The surface covered by this binder is a long, helical stretch of the protein GrpE from Bacteroidota, where hydrophobic side chains lie among charged ones. The binder is a 65-residue minibinder with three helices. All structures and binding outcomes here are computed predictions, and none has been measured in an experiment.

The target sequence is: MKQKKHDSGQTAQGQPQAEQTVGQETDAQSPEGQDAAQEPDPQAELARQKDAYLRLYAEFDNYKKRSARERVEWIKMASSEVLESLLPVLDDFERGIAEAHKHSKEEDIKGFELIYSKLMGVLKQKGLSQMEVNKGDDFDVDMHDAIAQIPSEDEKLKGKIVDVTQKGYKLGDRVIRYAKVVVGA

The starting binder is: QSLRERLQKKLRKYQENGGTAEAFAEVIEDFLEAFLEMLDNADDMDEEDIEEDFEAMKEFFKALQ

Backbone model:
């Protein structure tokens, strides 16, 4: 026991010490067994153990930070999968509205449209946005999936979007479903 | 009551009401409220519970199609 501590740790209660001098009364002479007993310096061994602890703590801290980032990404990807499952249901809702417009008075479908509008507003508030794709827009491989080409007599529509067959959606800046479009040829 | 049980109850009520557009929209609105609430609380959930809830949600939408 000894000893002392330097940062007032000696005084501030300082230092946890457990040091043992290995008593070396030559009961055994194993050459490899004597390394600790022959030149043991308790302070050097303590320093080595402190260094090992600090290294382990840094490795643990790095693991914690990586795990937190991986969890955030996993939740983001998993929630995207849920939203992708919702998109066909939204497509069906919109198709139902379009069909009702063909066969019904405006008044009969107004409640339907109000409910849909509220739903889309809630989705948009949480970052889900519908891509706006119009006839004549440029084709963009990052947002559109061209499923067909149709001959166009209007030269201005060659290479442009002619029709949207399935709406695309984004979550924030991330595309979760490409818009399926027809391009003029 | 688990999210799966709540969604299955909502689905049965929708089907019993004849699958009207108003009932359908109500079910979707209730789902969105639950989904957003779960995302807000996700930091406090175990991963197994999150996975179970997400799978229940995906199954729910398959049944609505």
């Amino acid at each position: 026991m000894k000893q002392k501590k330097h940062d007032s740790g000696q005084t501030a209660q300082g230092q946890p010490q457990a040091e043992q001098t290995v008593g070396q009364e030559t009961d055994a002479q194993s050459p490899e067994g004597q390394d600790a007993a022959q030149e043991p310096d308790p302070q050097a061994e303590l320093a080595r153990q402190k260094d090992a602890y600090l290294r382990l703590y840094a490795e643990f801290d790095n693991y914690k930070k990586r795990s937190a980032r991986e969890r955030v990404e996993w939740i983001k990807m998993a929630s995207s999968e849920v939203l992708e499952s919702l998109l066909p249901v939204l497509d069906d809702f919109e198709r139902g509205i379009a069909e009702a417009h063909k066969h019904s008075k405006e008044e009969d479908i107004k409640g339907f449209e109000l409910i849909y509008s509220k739903l889309m507003g809630v989705l948009k508030q949480k970052g889900l946005s519908q891509m706006e794709v119009n006839k004549g827009d440029d084709f963009d491989v990052d947002m559109h999936d061209a499923i067909a080409q149709i001959p166009s007599e209007d030269e201005k529509l060659k290479g442009k979007i002619v029709d949207v067959t399935q709406k695309g959606y984004k979550l924030g800046d991330r595309v979760i479903r490409y818009a399926k479009v027809v391009v003029g040829a | 009551q688990s999210l799966r049980e709540r969604l299955q109850k909502k689905l049965r009520k929708y089907q019993e009401n004849g699958g009207t557009a108003e009932a359908f929209a109500e079910v979707i609105e209730d789902f969105l409220e639950a989904f957003l609430e779960m995302l807000d609380n996700a930091d406090d959930m175990d991963e197994e519970d999150i996975e179970e809830d997400f799978e229940a949600m995906k199954e729910f939408f398959k049944a609505l199609q």

Each round mutates the running best, which at first is the starting binder.

Round 1 combines Phe35Leu, Ile50Met and Phe54Tyr. Phe35, in the binder's second helix, rests on target Ser79, Val82 and Leu83. In its third helix, Ile50 meets target Trp74, and Phe54 meets Ala78, Ser79 and Val82. What consequence for target engagement would you predict?

Probably far weaker engagement. The variant has no reliable predicted placement on the target. Reshaping so much hydrophobic surface may spoil the fit, but this round cannot single out one mutation.

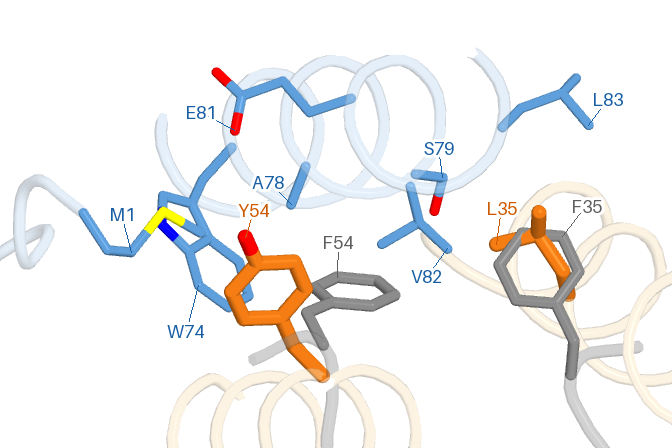
Phe54Tyr and Phe35Leu are shown with old side chains in gray, new ones in orange, and target residues including Ala78, Ser79, Val82 and Leu83 in blue. Throughout, dashed lines are the polar contacts of just the one model drawn; some don't hold up in repeat predictions, and the text doesn't count them.

Round 2 makes Phe31Tyr in the second helix, where the phenylalanine lies against target Val82. How would this change the binder's engagement?

It is predicted to weaken engagement greatly, leaving the binder's position uncertain. The added hydroxyl may be costly to bury in nonpolar surroundings without a hydrogen-bond partner.

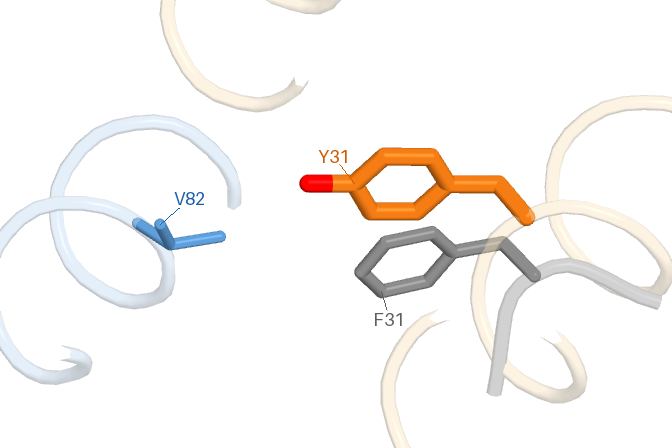
Phe31Tyr is shown beside target Val82.

Round 3 makes Glu29Leu, replacing a second-helix glutamate that lies along target Lys118 and forms a salt bridge with it. Is the variant affinity-enhancing, affinity-reducing or neutral?

Strongly affinity-reducing, by prediction. No dependable bound arrangement emerges. Leucine could touch the lysine's hydrocarbon stem but cannot pair with its charge, which may explain the loss.

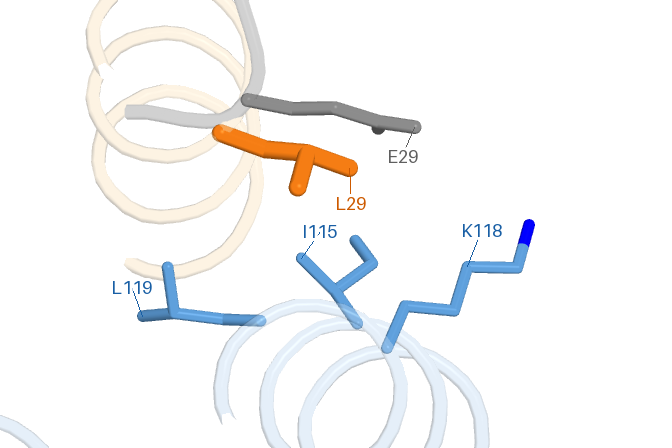
Glu29Leu is shown with target Ile115, Lys118 and Leu119.

Round 4 makes Phe54Met, removing the third-helix ring that covers target Ala78, Ser79 and Val82. What should happen to engagement?

It is expected to fall sharply, and the binder can no longer be placed with confidence. These small target side chains plausibly suit a broad, rigid ring better than a slender, flexible chain.

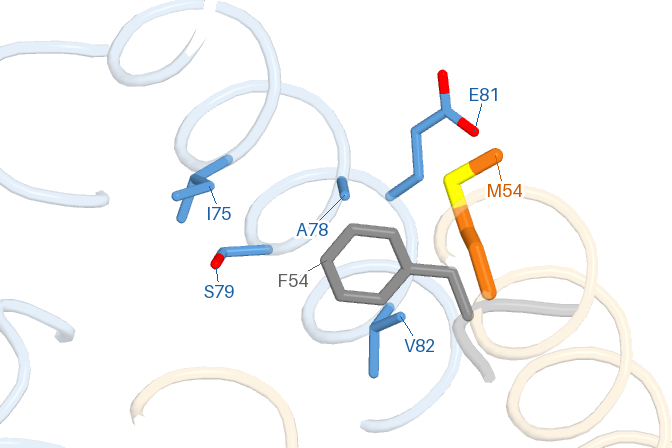
Phe54Met is shown near target Ala78, Ser79 and Val82.

Round 5 makes Ile28Leu in the second helix, where the isoleucine contacts target Leu86, Val89 and Leu119. How would engagement respond?

Predicted engagement strengthens, and this variant becomes the running best. Leu28 keeps target Val89 and Leu119 and trades Leu86 for Phe93. Moving the branch away from the backbone may improve the fit, and leucine also tends to favor helices.

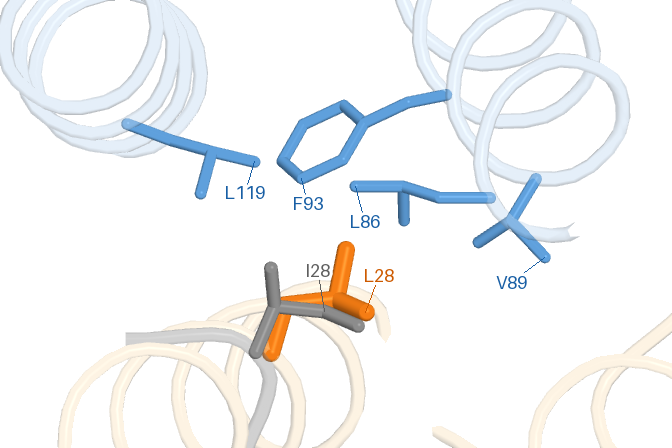
Ile28Leu is shown among target Leu86, Val89, Phe93 and Leu119.

Round 6 combines Leu32Phe, Asp43Ile and Phe61Tyr. Second-helix Leu32 touches target Leu119 and Val122, loop residue Asp43 grazes target Arg71, and third-helix Phe61 covers target Ser85, Leu86 and Val89. How would you classify the effect on affinity?

Strongly affinity-reducing in the prediction, with no clear binding position. Crowding at position 32, lost charge at 43 or a buried hydroxyl at 61 could each contribute, and they cannot be separated.

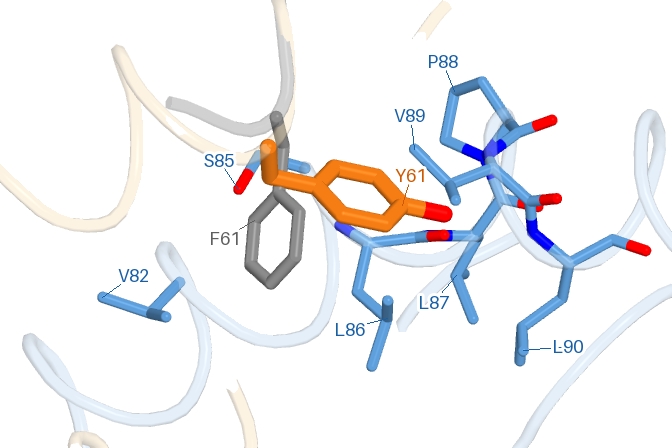
Phe61Tyr is shown near target Ser85, Leu86 and Val89, with the variant laid onto the earlier design's pose.

Round 7 makes Glu29Lys, reversing the charge of the second-helix residue that pairs with target Lys118. What consequence would you predict?

Probably much weaker engagement. The modelled complex becomes uncertain. Lysine would face a like charge, and since uncharged leucine also fares badly, losing the acid is the likely common cause.

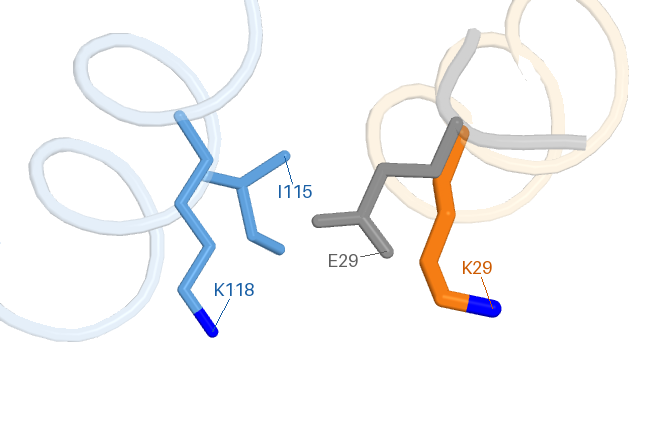
Glu29Lys is shown with target Ile115 and Lys118.

Round 8 makes Glu47Asp in the third helix. In the running best, this glutamate leans on target Trp74. How would shortening it change engagement?

It strengthens predicted engagement, and the mutation joins Ile28Leu in the running best. Asp47 stays against Trp74 and forms a salt bridge with target Arg71, as Glu47 does in the starting design. Binder Asp43 also pairs with Arg71, and binder Phe31 regains target Val82. The shorter acid may hold its charge in a better place for the arginine.

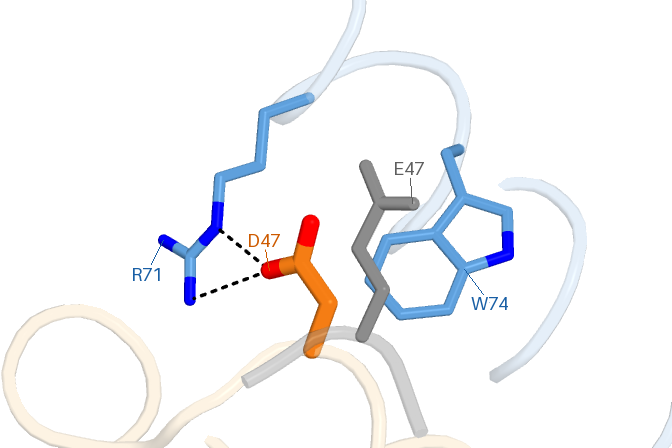
Glu47Asp is shown with target Arg71 and Trp74.

Round 9 makes Thr20Ser at a binder loop position with no consistent target contact. Does it enhance affinity, reduce it or neither?

It is predicted to be about neutral and is not kept. Serine makes no lasting contact either, so the missing methyl group probably matters little to the interface.

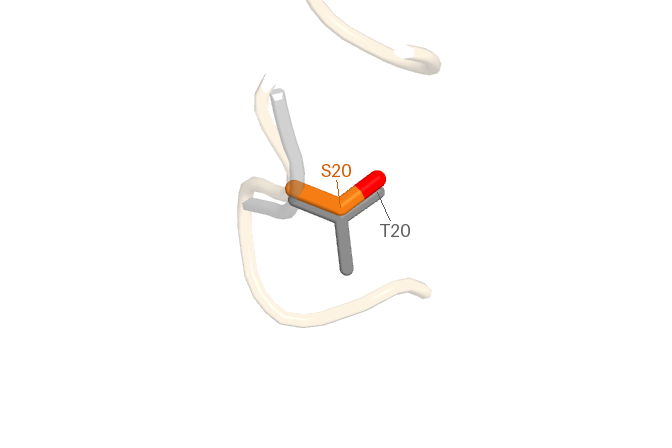
Thr20Ser is shown with no target residue near enough to draw.

Round 10 makes Asp47Trp, replacing the third-helix acid that pairs with target Arg71 and touches Trp74. What follows for engagement?

It is expected to be far weaker. Trp47 lies against both residues, binder Phe54 reaches target Trp74, and binder Gln65 hydrogen-bonds to the backbone of target Ser85. However, Arg71 loses its salt bridges to binder positions 43 and 47. The added contacts apparently cannot replace that charge pairing.

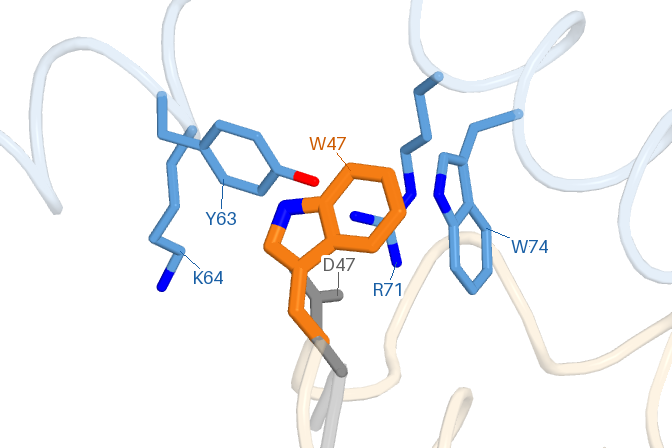
Asp47Trp is shown with target Tyr63, Lys64, Arg71 and Trp74.

Round 11 makes Lys58Glu. This third-helix lysine rests on target Glu81 and Val82 and forms a salt bridge with the glutamate. How would the mutation alter engagement?

It greatly weakens predicted engagement, and no trustworthy placement remains. Repulsion between the new acid and target Glu81 is a likely reason.

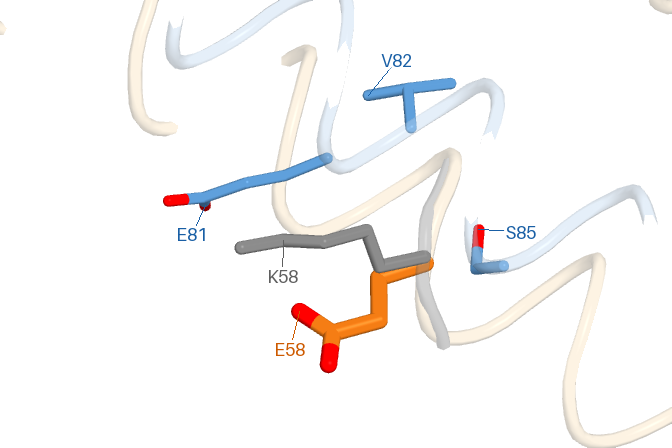
Lys58Glu is shown with target Glu81, Val82 and Ser85, the variant overlaid on the earlier design's pose.

Round 12 makes Phe54Tyr alone, at the third-helix site over target Ala78, Ser79 and Val82. Is it affinity-enhancing, affinity-reducing or neutral?

Strongly affinity-reducing, as computed, with the binding position unresolved. This mutation could therefore account for round 1, though that does not clear its companions. Together with the methionine result, it suggests a site that suits an aromatic ring without a polar tip.

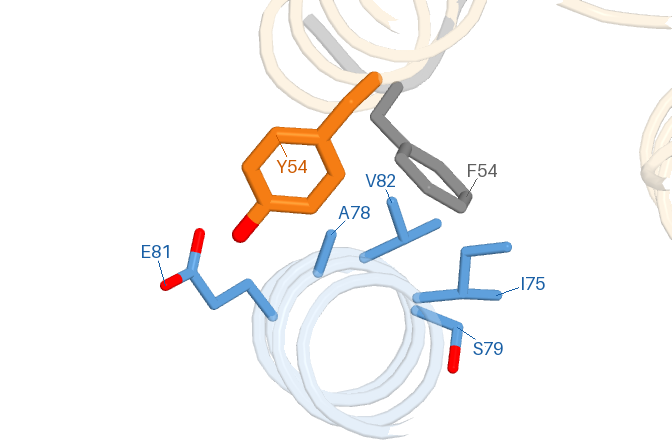
Phe54Tyr is shown near target Ala78, Ser79 and Val82, with the variant laid onto the earlier design's pose.

Round 13 makes Ala21Glu early in the second helix, where the alanine touches target Phe112. What would you predict for engagement?

Probably little change, so the running best stands. Glu21 retains Phe112 and reaches target Gly96 but forms no salt bridge. At this end of the interface, its charge can presumably stay in water.

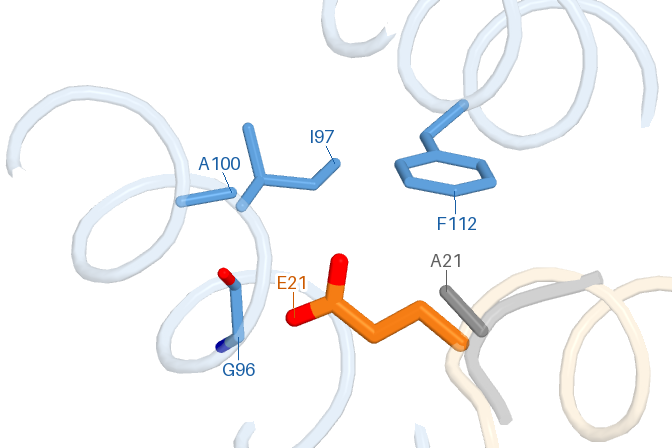
Ala21Glu is shown with target Gly96, Ile97, Ala100 and Phe112.

Round 14 combines Leu28Tyr, Phe35Arg and Leu39Ile along the second helix. Leu28 contacts target Val89, Phe93 and Leu119; Phe35 covers target Ser79, Val82 and Leu83; and Leu39 just brushes target Ile75 and Ser79. How would engagement change?

It is predicted to weaken greatly. The binder shifts, bringing Tyr28 against target Leu83, Leu86, Leu90, Leu123 and Leu128, and Ile39 against Lys76. Arg35 hydrogen-bonds to target Ser79 but sits near the like charge of Arg174. Binder Phe24, Ala25 and Leu32 lose target Phe93, Ile115 and Leu119, respectively. Extra bulk and charge may displace the hydrophobic face, though no single mutation can be blamed.

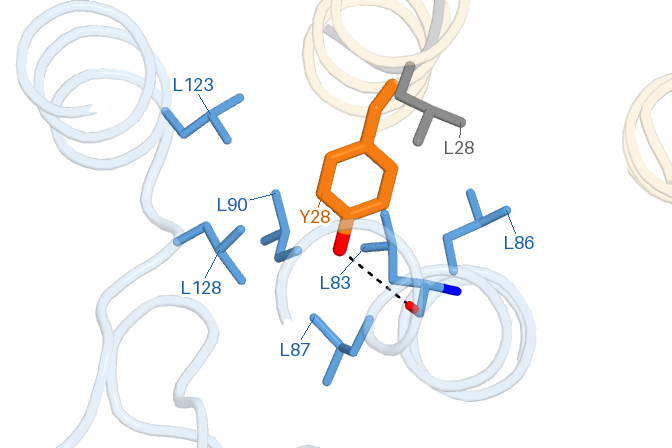
Leu28Tyr is shown near target Leu83, Leu86, Leu90, Leu123 and Leu128, with the old binder laid onto the new pose.

Round 15 makes Ala42Pro in the loop between the second and third helices, where the alanine's backbone hydrogen-bonds to target Arg71. How would you classify this variant?

Affinity-enhancing, by prediction, and it becomes the running best. Pro42 keeps the hydrogen bond and touches target Ile75. Farther away, binder Ala21 gains target Gly111, binder Phe24 trades Val89 for Phe112 and Ile115, and binder Leu28 leaves Val89 and Phe93. Proline may stiffen the loop in a shape suited to Arg71.

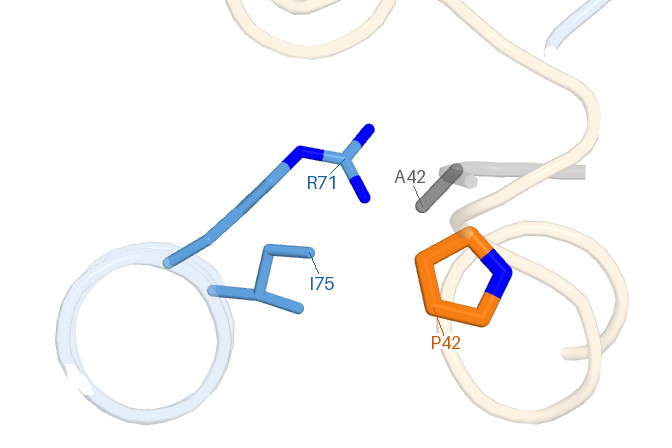
Ala42Pro is shown with target Arg71 and Ile75.

Round 16 makes Lys58Ile. The third-helix lysine now lies along target Glu81, Val82 and Ser85, still salt-bridged to Glu81. What consequence would you expect?

Probably no real change in predicted engagement, and lysine stays. Ile58 still touches Glu81 and Val82. The salt bridge thus seems dispensable here, which supports repulsion as the trouble with Lys58Glu.

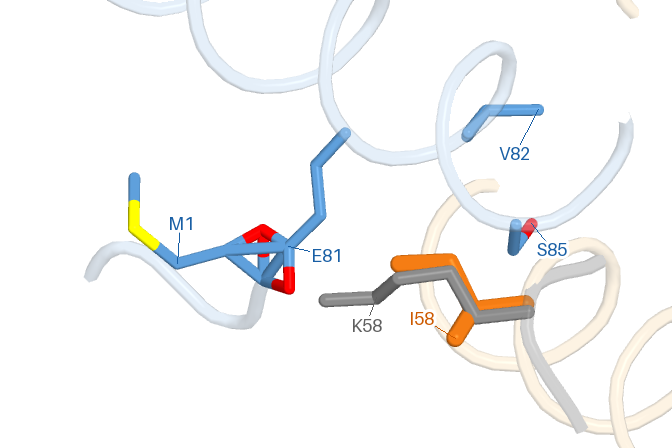
Lys58Ile is shown near target Glu81, Val82 and Ser85.

Round 17 combines Phe24Met, Leu28Met and Met45Phe. In the second helix, Phe24 contacts target Phe93, Phe112 and Ile115, while Leu28 only skims Ile115 and Leu119. In the loop, the backbone of Met45 hydrogen-bonds to target Arg71. How would the set change engagement?

It strengthens predicted engagement, and all three are carried forward. Met24 and Phe45 preserve the earlier contacts, while Met28 settles against Ile115 and Leu119. Binder Phe31 gains target Leu86 and binder Leu32 gains Lys118 and Val122, although Pro42 loses target Ile75. Flexible methionines may let the helix seat more closely, but the credit belongs to the set.

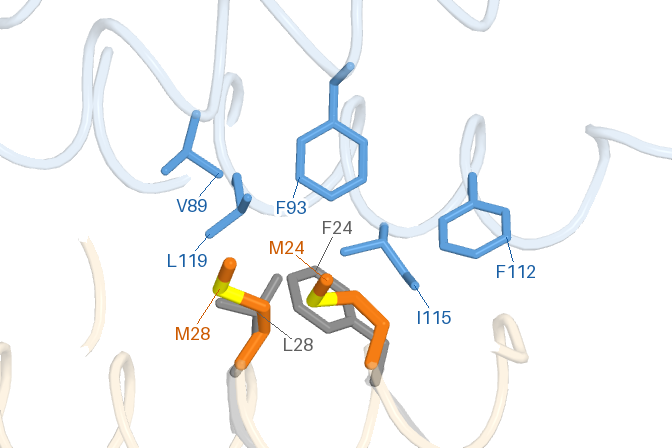
Phe24Met and Leu28Met are shown with target Val89, Phe93, Phe112, Ile115 and Leu119.

Round 18 makes Met28Val, shortening the second-helix side chain that meets target Ile115 and Leu119. Is this affinity-enhancing, affinity-reducing or neutral?

About neutral in the prediction, so methionine stays. Val28 keeps Ile115 but loses Leu119, and binder Leu32 loses target Lys118. These losses do not explain the unchanged result; the position seems to tolerate different nonpolar sizes.

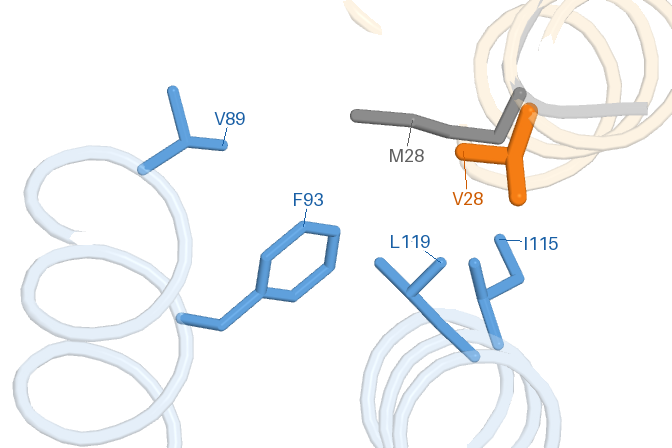
Met28Val is shown with target Val89, Phe93, Ile115 and Leu119.

The best design overall comes from round 17 and carries Phe24Met, Ile28Met (by way of leucine), Ala42Pro, Met45Phe and Glu47Asp. It is predicted to engage far better than the start, with a confidently modelled interface.

Its sequence is: QSLRERLQKKLRKYQENGGTAEAMAEVMEDFLEAFLEMLDNPDDFDDEDIEEDFEAMKEFFKALQ

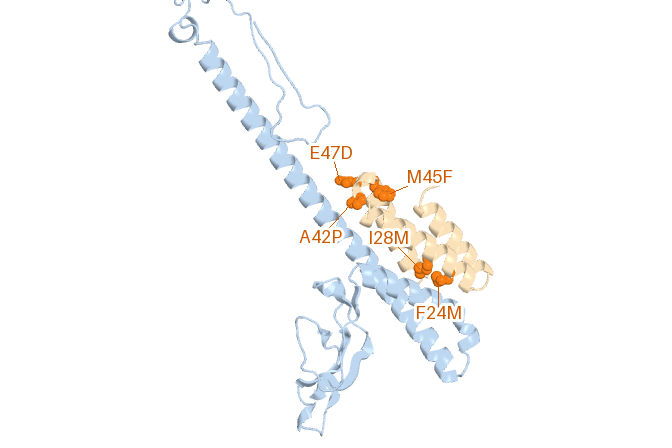
The whole final complex is shown with the target in pale blue, the binder in pale orange, and side chains that differ from the start as orange spheres.

For this target, the predictions favor a continuous hydrophobic face across the binder's second and third helices. Phenylalanines at binder positions 31, 35, 54 and 61 cover the target from Ala78 to Val89, with single mutations supporting the choice at 31 and 54. Nonpolar side chains at 24, 28 and 32 cover target Phe93, Phe112, Ile115, Leu119 and Val122, with some freedom of size at 28.

Around target Arg71, the predictions favor aspartates at binder positions 43 and 47 and a loop that offers backbone hydrogen bonds, with proline at 42. They also favor glutamate at 29, although its salt bridge to target Lys118 is not among the final contacts. Binder positions 20 and 21 accept the mutations tried, and 58 accepts lysine or isoleucine. The changes they disfavor are tyrosine at 31 or 54, methionine at 54, leucine or lysine at 29, tryptophan at 47, and an acid at 58 facing target Glu81.